# Mutating a minibinder against an Enterococcaceae acetyltransferase

The target is an Enterococcaceae protein, or possibly one domain of it, classed among the acetyltransferases that include N-acetylases of ribosomal proteins.

Target sequence: MTVRIEEVSQSTWRTVAALKVSESQRAFIEDNTTSLLEAAYDTSLHWVPLALYKEETIVGFAMVGAYNEQEQSIWLDRLMIDQQWQKLGLGKKFMPLLLDYLFCHWTVEKIYLSAHKENKAIFSFYTAFGFRHTQQTDPENGELIMVYKKTTATEPF

Starting binder sequence: NNIDYKKLYAEYTKESFDELVEKVDEMSEEELKTELEKSKIFDEAGDMALDDGKHKMAMFFYMQFVKRVNLLEEALQ

Folding the sequences together gives this model.
Amino acid sequence: MTVRIEEVSQSTWRTVAALKVSESQRAFIEDNTTSLLEAAYDTSLHWVPLALYKEETIVGFAMVGAYNEQEQSIWLDRLMIDQQWQKLGLGKKFMPLLLDYLFCHWTVEKIYLSAHKENKAIFSFYTAFGFRHTQQTDPENGELIMVYKKTTATEPF
Amino acid sequence: NNIDYKKLYAEYTKESFDELVEKVDEMSEEELKTELEKSKIFDEAGDMALDDGKHKMAMFFYMQFVKRVNLLEEALQ
Repeated sequence: MTVRIEEVSQSTWRTVAALKVSESQRAFIEDNTTSLLEAAYDTSLHWVPLALYKEETIVGFAMVGAYNEQEQSIWLDRLMIDQQWQKLGLGKKFMPLLLDYLFCHWTVEKIYLSAHKENKAIFSFYTAFGFRHTQQTDPENGELIMVYKKTTATEPF
Repeated sequence: NNIDYKKLYAEYTKESFDELVEKVDEMSEEELKTELEKSKIFDEAGDMALDDGKHKMAMFFYMQFVKRVNLLEEALQ
């Protein structure tokens, strides 16, 4: 099973826009069409929408950006897997790819993300991959903010 | 079936993947399939490290698994 990420393009954006989460998740996850419009029109933040592939099939979406050079921080602003592809362990494969993408394209020390406080499962997932709560909320939407710090994770050896 | 993932991590080098990249174009279909099967050890090691709360090691192993599978399956096309 191969996995890869690729920037959303003219040939892929409709497929990305059509990806869906479950009805219970819709309260927590912004529609991909809105995210694509944010990338197109909120250009000062330099959002990069990413298609997530399993084999030749687009199965998910991520969006990264809002790089701050002085803090060396960037946002992983969106991450979703289509409902039909969930619970197959794909998140465990895409998370390392996304972090590698960020470290390869920017000088990054901190990766921020946020999620709705009632989305308990996603916090467990991010915590397993080394994200930690910041005790802060996004003032615009009330979401809880987590951070991955490149330099604070030590090798156990 | 007991992978010593800490030993695997300690002995793994960047050169191991680079060596595979150098030889992949010369490998037979049978050799490629054998190497693809061997690569599953990294996915298993990733799962074990993740269960132990060793998130950096888990991400390292999953990344090695993904890179090897992508390389080997492309060569099989």

All structures and outcomes here are computed predictions, and none has been checked by experiment.

## Design 1: p.Asp47Glu/p.Lys56Asn

What follows from lengthening an acid in binder helix 3 and removing a positive charge from helix 4?

Prediction: The design scores far below the starting binder, which remains the incumbent. Originally, binder Asp47 forms a salt bridge with target Lys92, while binder Lys56 hydrogen-bonds to the target's Lys150 backbone and rests against Ala153. The mutant cannot be placed reliably, so disruption at either site is only a possible explanation.

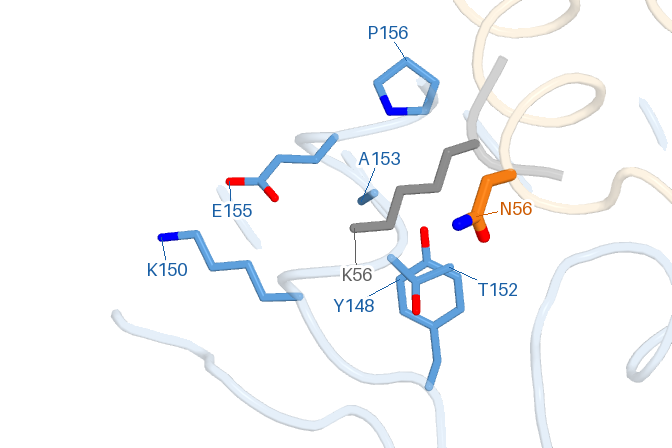
The p.Lys56Asn site, with the old side chain gray, the new one orange, and target Tyr148, Lys150 and Ala153 among the residues in blue. Dashes in these pictures mark polar contacts in a single prediction; the text counts only contacts that most of the models share.

## Design 2: p.Phe65Trp/p.Glu73Pro

How does binder helix 4 respond to a larger ring and a proline?

Prediction: Predicted affinity is far lower, and the incumbent stays. Binder Phe65 lies against target Lys93, and binder Glu73 touches target Thr2 and hydrogen-bonds to the Met1 backbone. No dependable arrangement emerges for the mutant. Tryptophan may crowd its neighbours, or proline, which lacks a backbone amide hydrogen, may distort the helix.

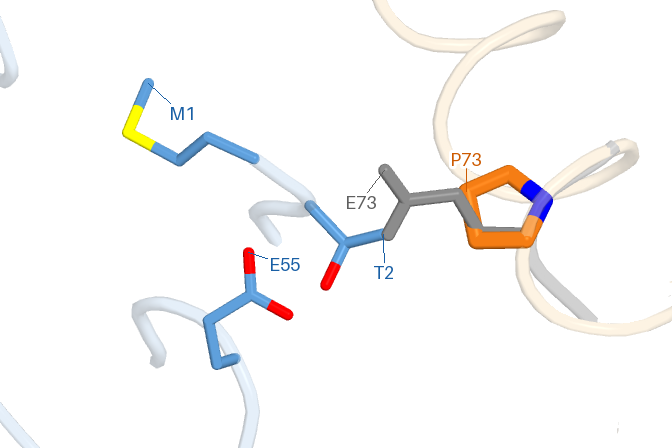
The p.Glu73Pro mutation laid onto the incumbent's pose, beside target Met1, Thr2 and Glu55.

## Design 3: p.Asp47Ile/p.Met59Glu/p.Tyr62Phe

What if helix 3 gives up an acid while helix 4 takes one on and sheds a hydroxyl?

Prediction: The model finds this design much less likely to bind than the incumbent. Binder Met59 sits among target Pro96, Leu99, Phe129 and Tyr148, and binder Tyr62 meets target Lys92, Lys93, Pro96 and Phe129. The new contacts are uncertain. Burying glutamate in a hydrophobic patch is probably costly, but isoleucine also cannot form the salt bridge to target Lys92.

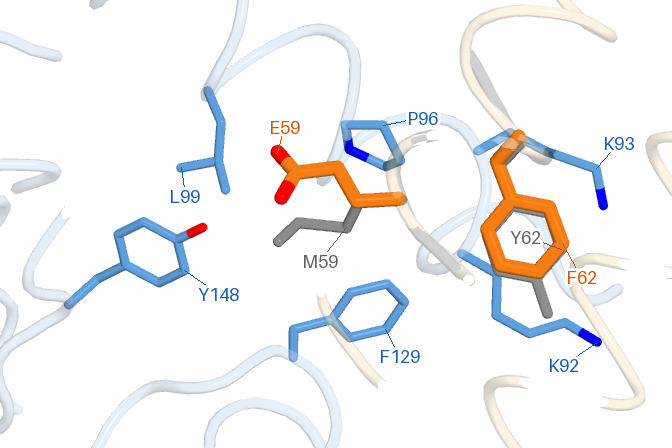
Mutations p.Met59Glu/p.Tyr62Phe overlaid on the incumbent's pose, with target Lys92, Lys93, Pro96, Leu99, Phe129 and Tyr148.

## Design 4: p.Val66Leu/p.Asn70Arg

What do longer side chains do on successive turns of helix 4?

Prediction: The pair is predicted to be strongly deleterious and is dropped. Binder Val66 nestles against target Val3, Lys93 and Leu97, while binder Asn70 touches target Thr2 and hydrogen-bonds to the Val3 backbone. The replacements may not fit this spacing, although the model offers no trustworthy complex to inspect.

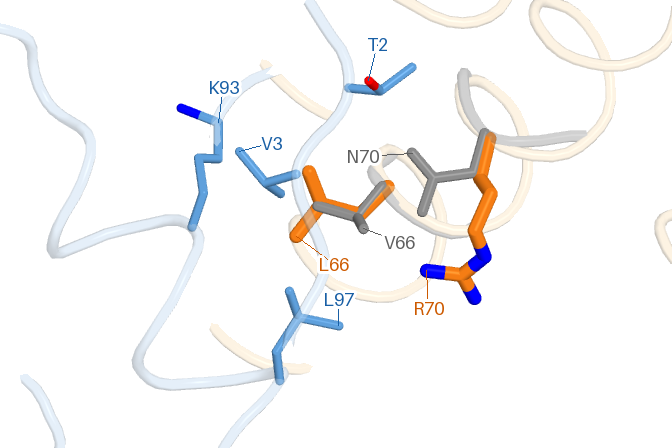
Mutations p.Val66Leu/p.Asn70Arg on the incumbent's pose, near target Thr2, Val3, Lys93 and Leu97.

## Design 5: p.Asp43Ala/p.Leu50Val

What happens when two side chains in helix 3 shrink?

Prediction: This binder is predicted to bind much more weakly than the incumbent. Binder Asp43 pairs with target Lys93, and binder Leu50 contacts target Ala128 and Phe129. Alanine cannot make a salt bridge, and valine may fall short of the hydrophobic surface, though the mutant's placement is unresolved.

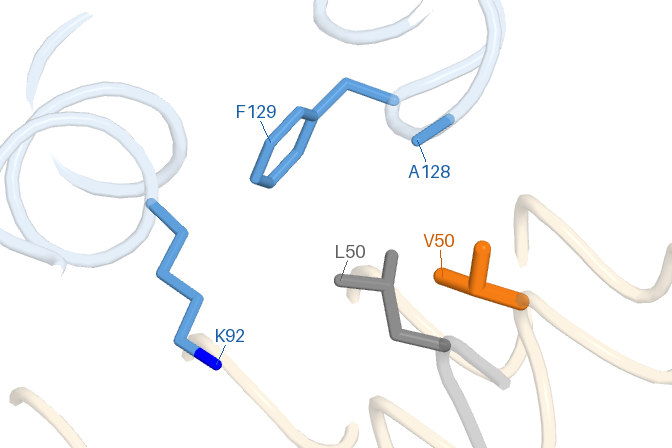
The p.Leu50Val site with target Lys92, Ala128 and Phe129.

## Design 6: p.Asp47Asn/p.Asn70Ser

How does the binder fare when two polar residues are exchanged for other polar ones?

Prediction: It scores far below the incumbent. Its contacts cannot be assigned reliably, but asparagine lacks the charge that binder Asp47 offers target Lys92, and serine may not reach the target Val3 backbone as binder Asn70 does. Keeping polarity need not preserve either charge or reach.

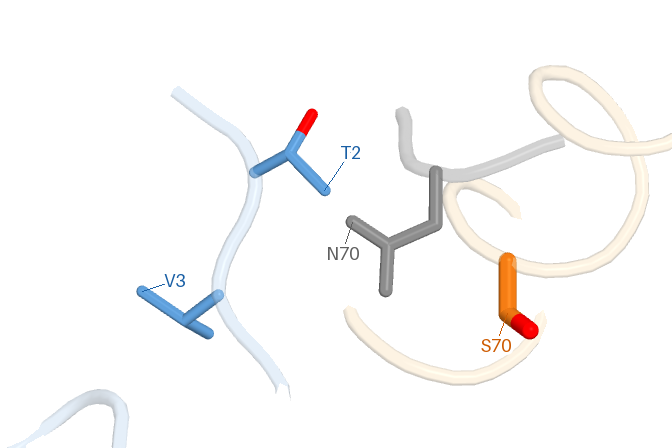
The p.Asn70Ser site beside target Thr2 and Val3.

## Design 7: p.Lys6Arg/p.Tyr62Arg

What is the effect of arginine in both helix 1 and helix 4?

Prediction: Predicted affinity is much lower, leaving the incumbent in place. Binder Lys6 touches target Phe157, while binder Tyr62 lies across a patch that includes target Lys92 and Lys93. Those lysines could repel an arginine at position 62, an inference made without a credible mutant pose.

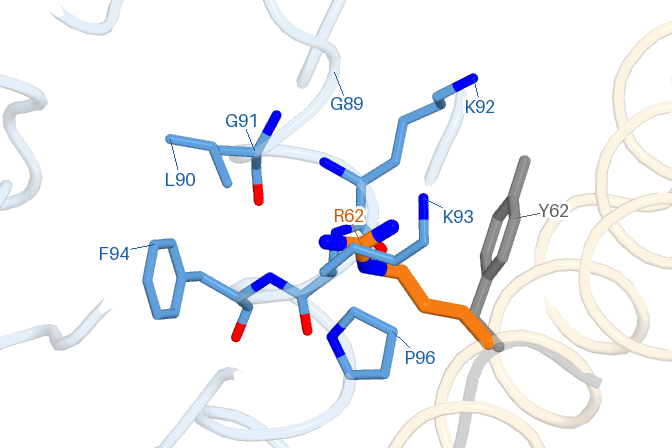
The p.Tyr62Arg mutation superimposed on the incumbent's pose, with target residues including Lys92, Lys93 and Pro96.

## Design 8: p.Lys6Glu/p.Lys56Asp

What comes of turning two binder lysines into acids?

Prediction: The design scores above the incumbent and replaces it. Binder Glu6 gives up the lysine's contact with target Phe157, which binder Met59 and Met63 now touch. At binder position 56, contacts with the target's Lys150 backbone and Ala153 give way to hydrogen bonds with Tyr148 and Thr151. These bonds plausibly help, although neither mutation is tested alone.

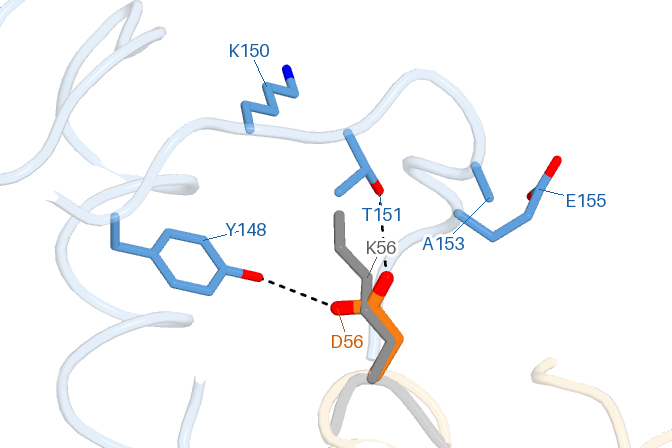
The p.Lys56Asp site with target Tyr148, Lys150, Thr151, Ala153 and Glu155.

## Design 9: p.His55Val/p.Met63Val

How do two valines in helix 4 affect the design?

Prediction: Together they are predicted to be strongly deleterious, so design 8 stays. Binder Val55 keeps histidine's contact with target Phe129 but loses Gly130. Binder Val63 keeps target Pro96, Asp100 and Phe157 but loses Leu97. Elsewhere, binder Leu50 leaves target Ala128, binder Phe65 leaves target Lys93, and binder Tyr62 trades target Phe129 for Pro96. The shorter side chains seem to loosen packing beyond their own sites.

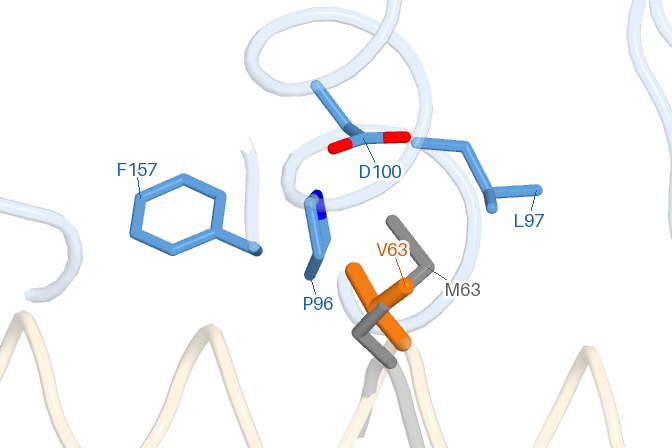
The p.Met63Val site among target Pro96, Leu97, Asp100 and Phe157.

## Design 10: p.Leu50Tyr/p.Asn70Gly

What if helix 3 receives an aromatic ring and helix 4 a glycine?

Prediction: By the model, binding is far less likely than for the incumbent. The complex is too uncertain to read. Tyrosine may be too bulky where binder Leu50 meets target Ala128 and Phe129. Glycine has no side chain to bond with the target Val3 backbone and tends to destabilize helices.

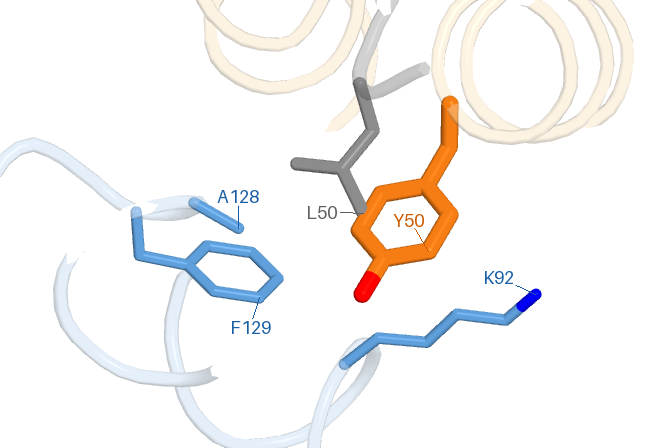
The p.Leu50Tyr site next to target Lys92, Ala128 and Phe129.

## Design 11: p.Lys14Glu/p.Met57Glu/p.Val66Ile

What results from two glutamates and a slightly larger branched side chain?

Prediction: This design is predicted to bind more tightly and becomes the incumbent. Binder positions 14, in helix 2, and 57, in helix 4, make no persistent target contact before or after. Binder Ile66 retains valine's target partners Val3, Lys93 and Leu97, and binder Tyr62 gains contact with target Pro96. Isoleucine may fill the site more fully, or the added negative charge may suit the target's lysines from a distance.

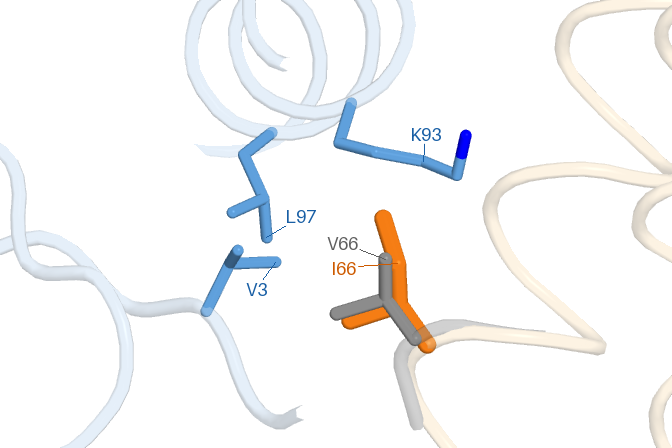
The p.Val66Ile site with target Val3, Lys93 and Leu97.

## Design 12: p.Leu50Glu/p.Tyr62Arg

How do charged residues fare at binder positions 50 and 62?

Prediction: The design scores far below the incumbent. Binder Leu50 and Tyr62 both rest against target Lys92 and Phe129, among other residues, whereas the mutant has no well-defined pose. Charges probably suit this packing poorly. Both designs containing Arg62 score badly, though each carries another mutation.

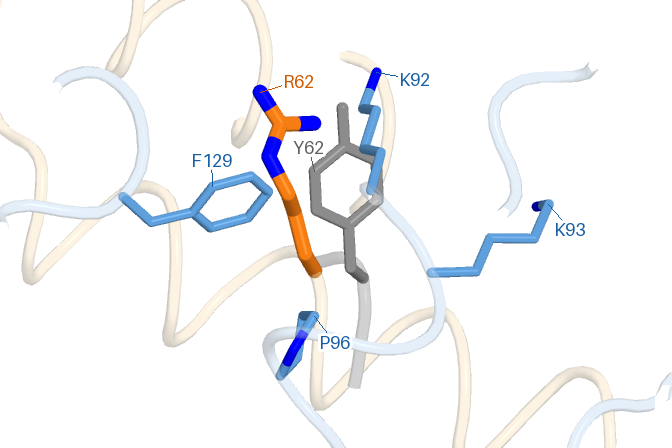
The p.Tyr62Arg site with target Lys92, Lys93, Pro96 and Phe129.

## Design 13: p.Glu15Gly/p.Asp56Tyr

What happens when glycine and tyrosine replace two binder acids?

Prediction: The pair is predicted to be roughly neutral, and design 11 stays. Binder position 15, in helix 2, has no lasting target contact either way. Binder Asp56 only grazes target Tyr148 and Thr151 in this incumbent, while Tyr56 lies against target Thr154 and Phe157 and hydrogen-bonds to the Glu155 backbone. One set of contacts may simply offset the other.

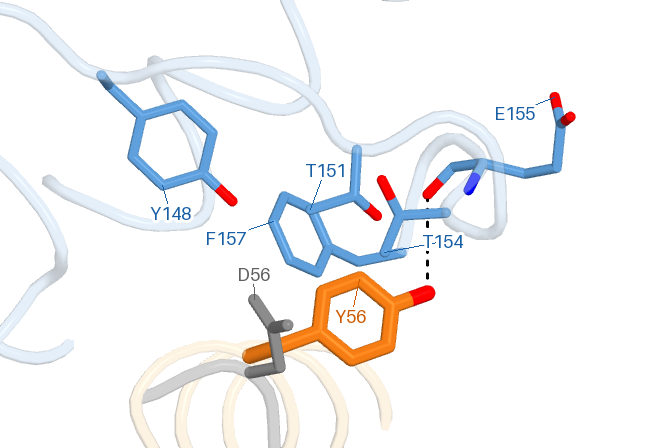
The p.Asp56Tyr site with target Tyr148, Thr151, Thr154, Glu155 and Phe157.

## Design 14: p.Glu6Lys/p.Glu15Gly

What does restoring binder Lys6 do alongside a glycine in helix 2?

Prediction: Predicted affinity is about the same, and neither mutation is kept. Neither position engages the target consistently, before or after. This hints that design 8 owes more to position 56 than to position 6, though the background differs.

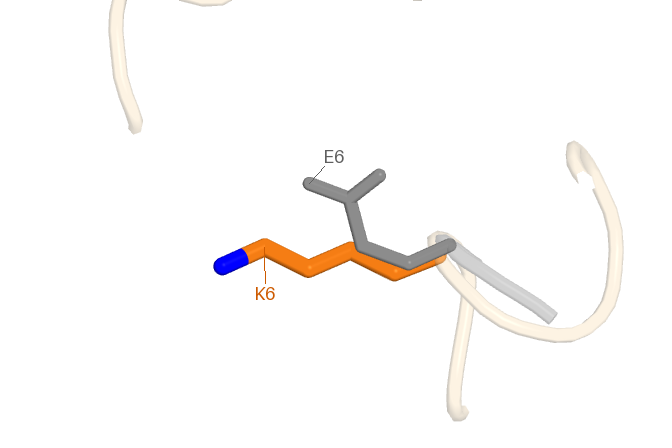
The p.Glu6Lys site, with no target residue near enough to draw.

## Design 15: p.Met59Ile/p.Glu73Phe

How does helix 4 respond to a branched side chain and an aromatic one?

Prediction: The pair is predicted to be beneficial and gives a new incumbent. Binder Ile59 keeps methionine's contacts with target Pro96, Leu99, Phe129 and Tyr148, but loses Phe157. Binder Phe73 touches target Thr2, as glutamate does. The contacts alone do not explain the gain. A less flexible residue at 59 might help, as might removing an acid that lies near target Glu55 in the starting complex.

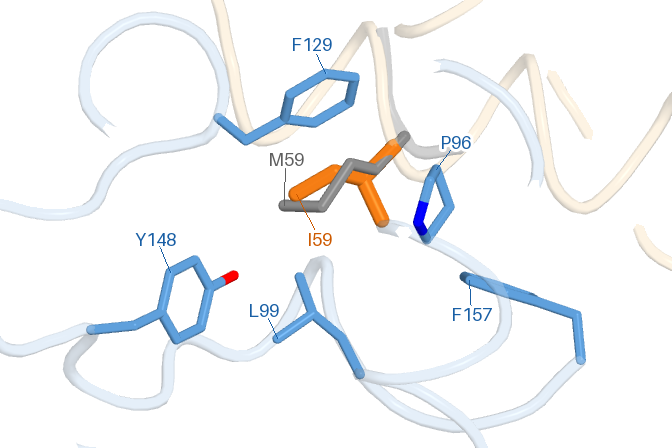
The p.Met59Ile site with target Pro96, Leu99, Phe129, Tyr148 and Phe157.

## Design 16: p.His55Thr/p.Asp56Tyr

What follows from changing two neighbours early in helix 4?

Prediction: The mutant is predicted to bind much more weakly than the incumbent. Binder Thr55 keeps target Phe129 but exchanges Gly130 for Tyr148. Binder Tyr56 touches target Lys150, giving up aspartate's hydrogen bond to Thr151 and contact with Ala153. Binder Ile59 also loses target Phe129 and Tyr148, and binder Leu50 loses target Lys92. Since design 13 tolerates Tyr56, the cause may be threonine, the combination or the changed background.

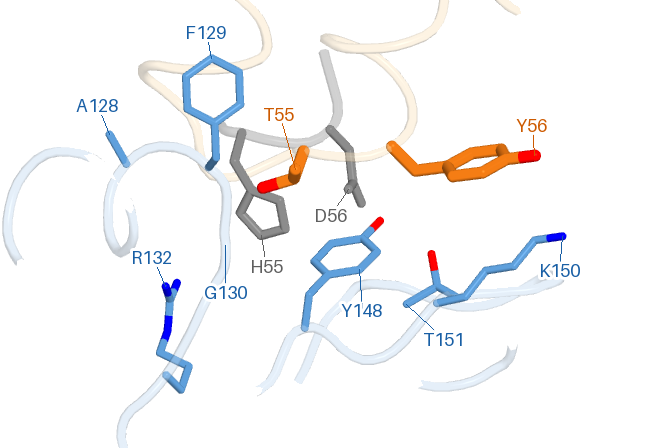
Mutations p.His55Thr/p.Asp56Tyr with target residues including Phe129, Gly130, Tyr148, Lys150 and Thr151.

## Design 17: p.Asp56Pro/p.Ile66Ala

What do proline and alanine do at these helix 4 positions?

Prediction: The design scores far below the incumbent and is set aside. Binder Pro56 loses aspartate's hold on target Thr151 and Ala153, and binder position 66 moves from target Val3 and Lys93 to Pro96 and Leu97. The binder shifts: its Asp47 switches from target Lys92 to Lys93, its Leu50 leaves target Ala128 and Phe129, and its Val69 and Asn70 pick up target Leu97. The replaced side chains may help hold the helix in register.

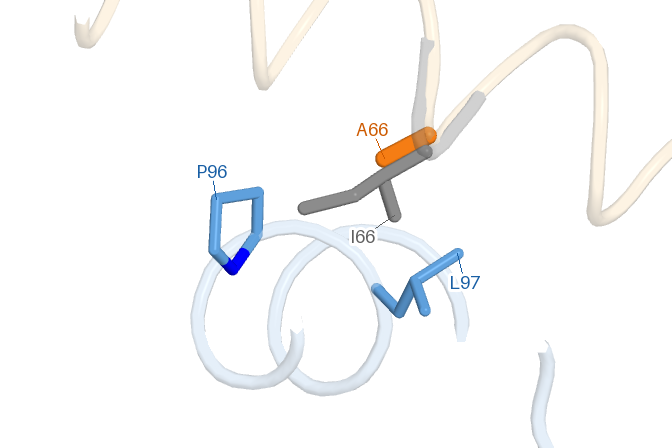
The p.Ile66Ala site, with the old binder laid onto the new pose, near target Pro96 and Leu97.

## The final design

Design 15 is the best overall. It carries p.Lys6Glu/p.Lys14Glu/p.Lys56Asp/p.Met57Glu/p.Met59Ile/p.Val66Ile/p.Glu73Phe, scores far above the start and has a confidently predicted interface.

Final binder sequence: NNIDYEKLYAEYTEESFDELVEKVDEMSEEELKTELEKSKIFDEAGDMALDDGKHDEAIFFYMQFIKRVNLLFEALQ

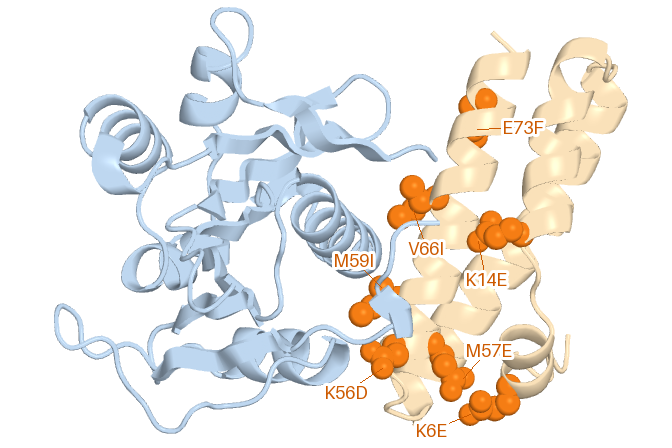
The whole final complex, with the target pale blue, the binder pale orange and side chains that differ from the start as orange spheres.

## What this target wants from a binder

The predictions favor a largely hydrophobic face on binder helix 4. Ile59 fills the target patch of Pro96, Leu99, Phe129 and Tyr148, supported by the binder's His55 and Tyr62 rings and long Met63. Farther along, binder Phe65 and Ile66 cover target Lys93, while binder Val69 and Phe73 meet the target's N-terminus. From helix 3, Leu50 adds nonpolar packing against target Ala128 and Phe129.

Around this face, the predictions favor acids at binder positions 43 and 47, facing target Lys93 and Lys92, and asparagine at 70 for the target Val3 backbone. Aspartate at 56 suits target Thr151, although tyrosine is tolerated there in one background. Binder positions 6, 14, 15 and 57 appear more permissive.

Because the mutations come in groups, the cautions are inferences. The predictions disfavor removing the acids at binder positions 43 and 47, placing charge at 50, 59 or 62, shortening side chains at 50, 55, 63, 66 or 70, adding much bulk at 50 or 70, and putting proline in helix 4.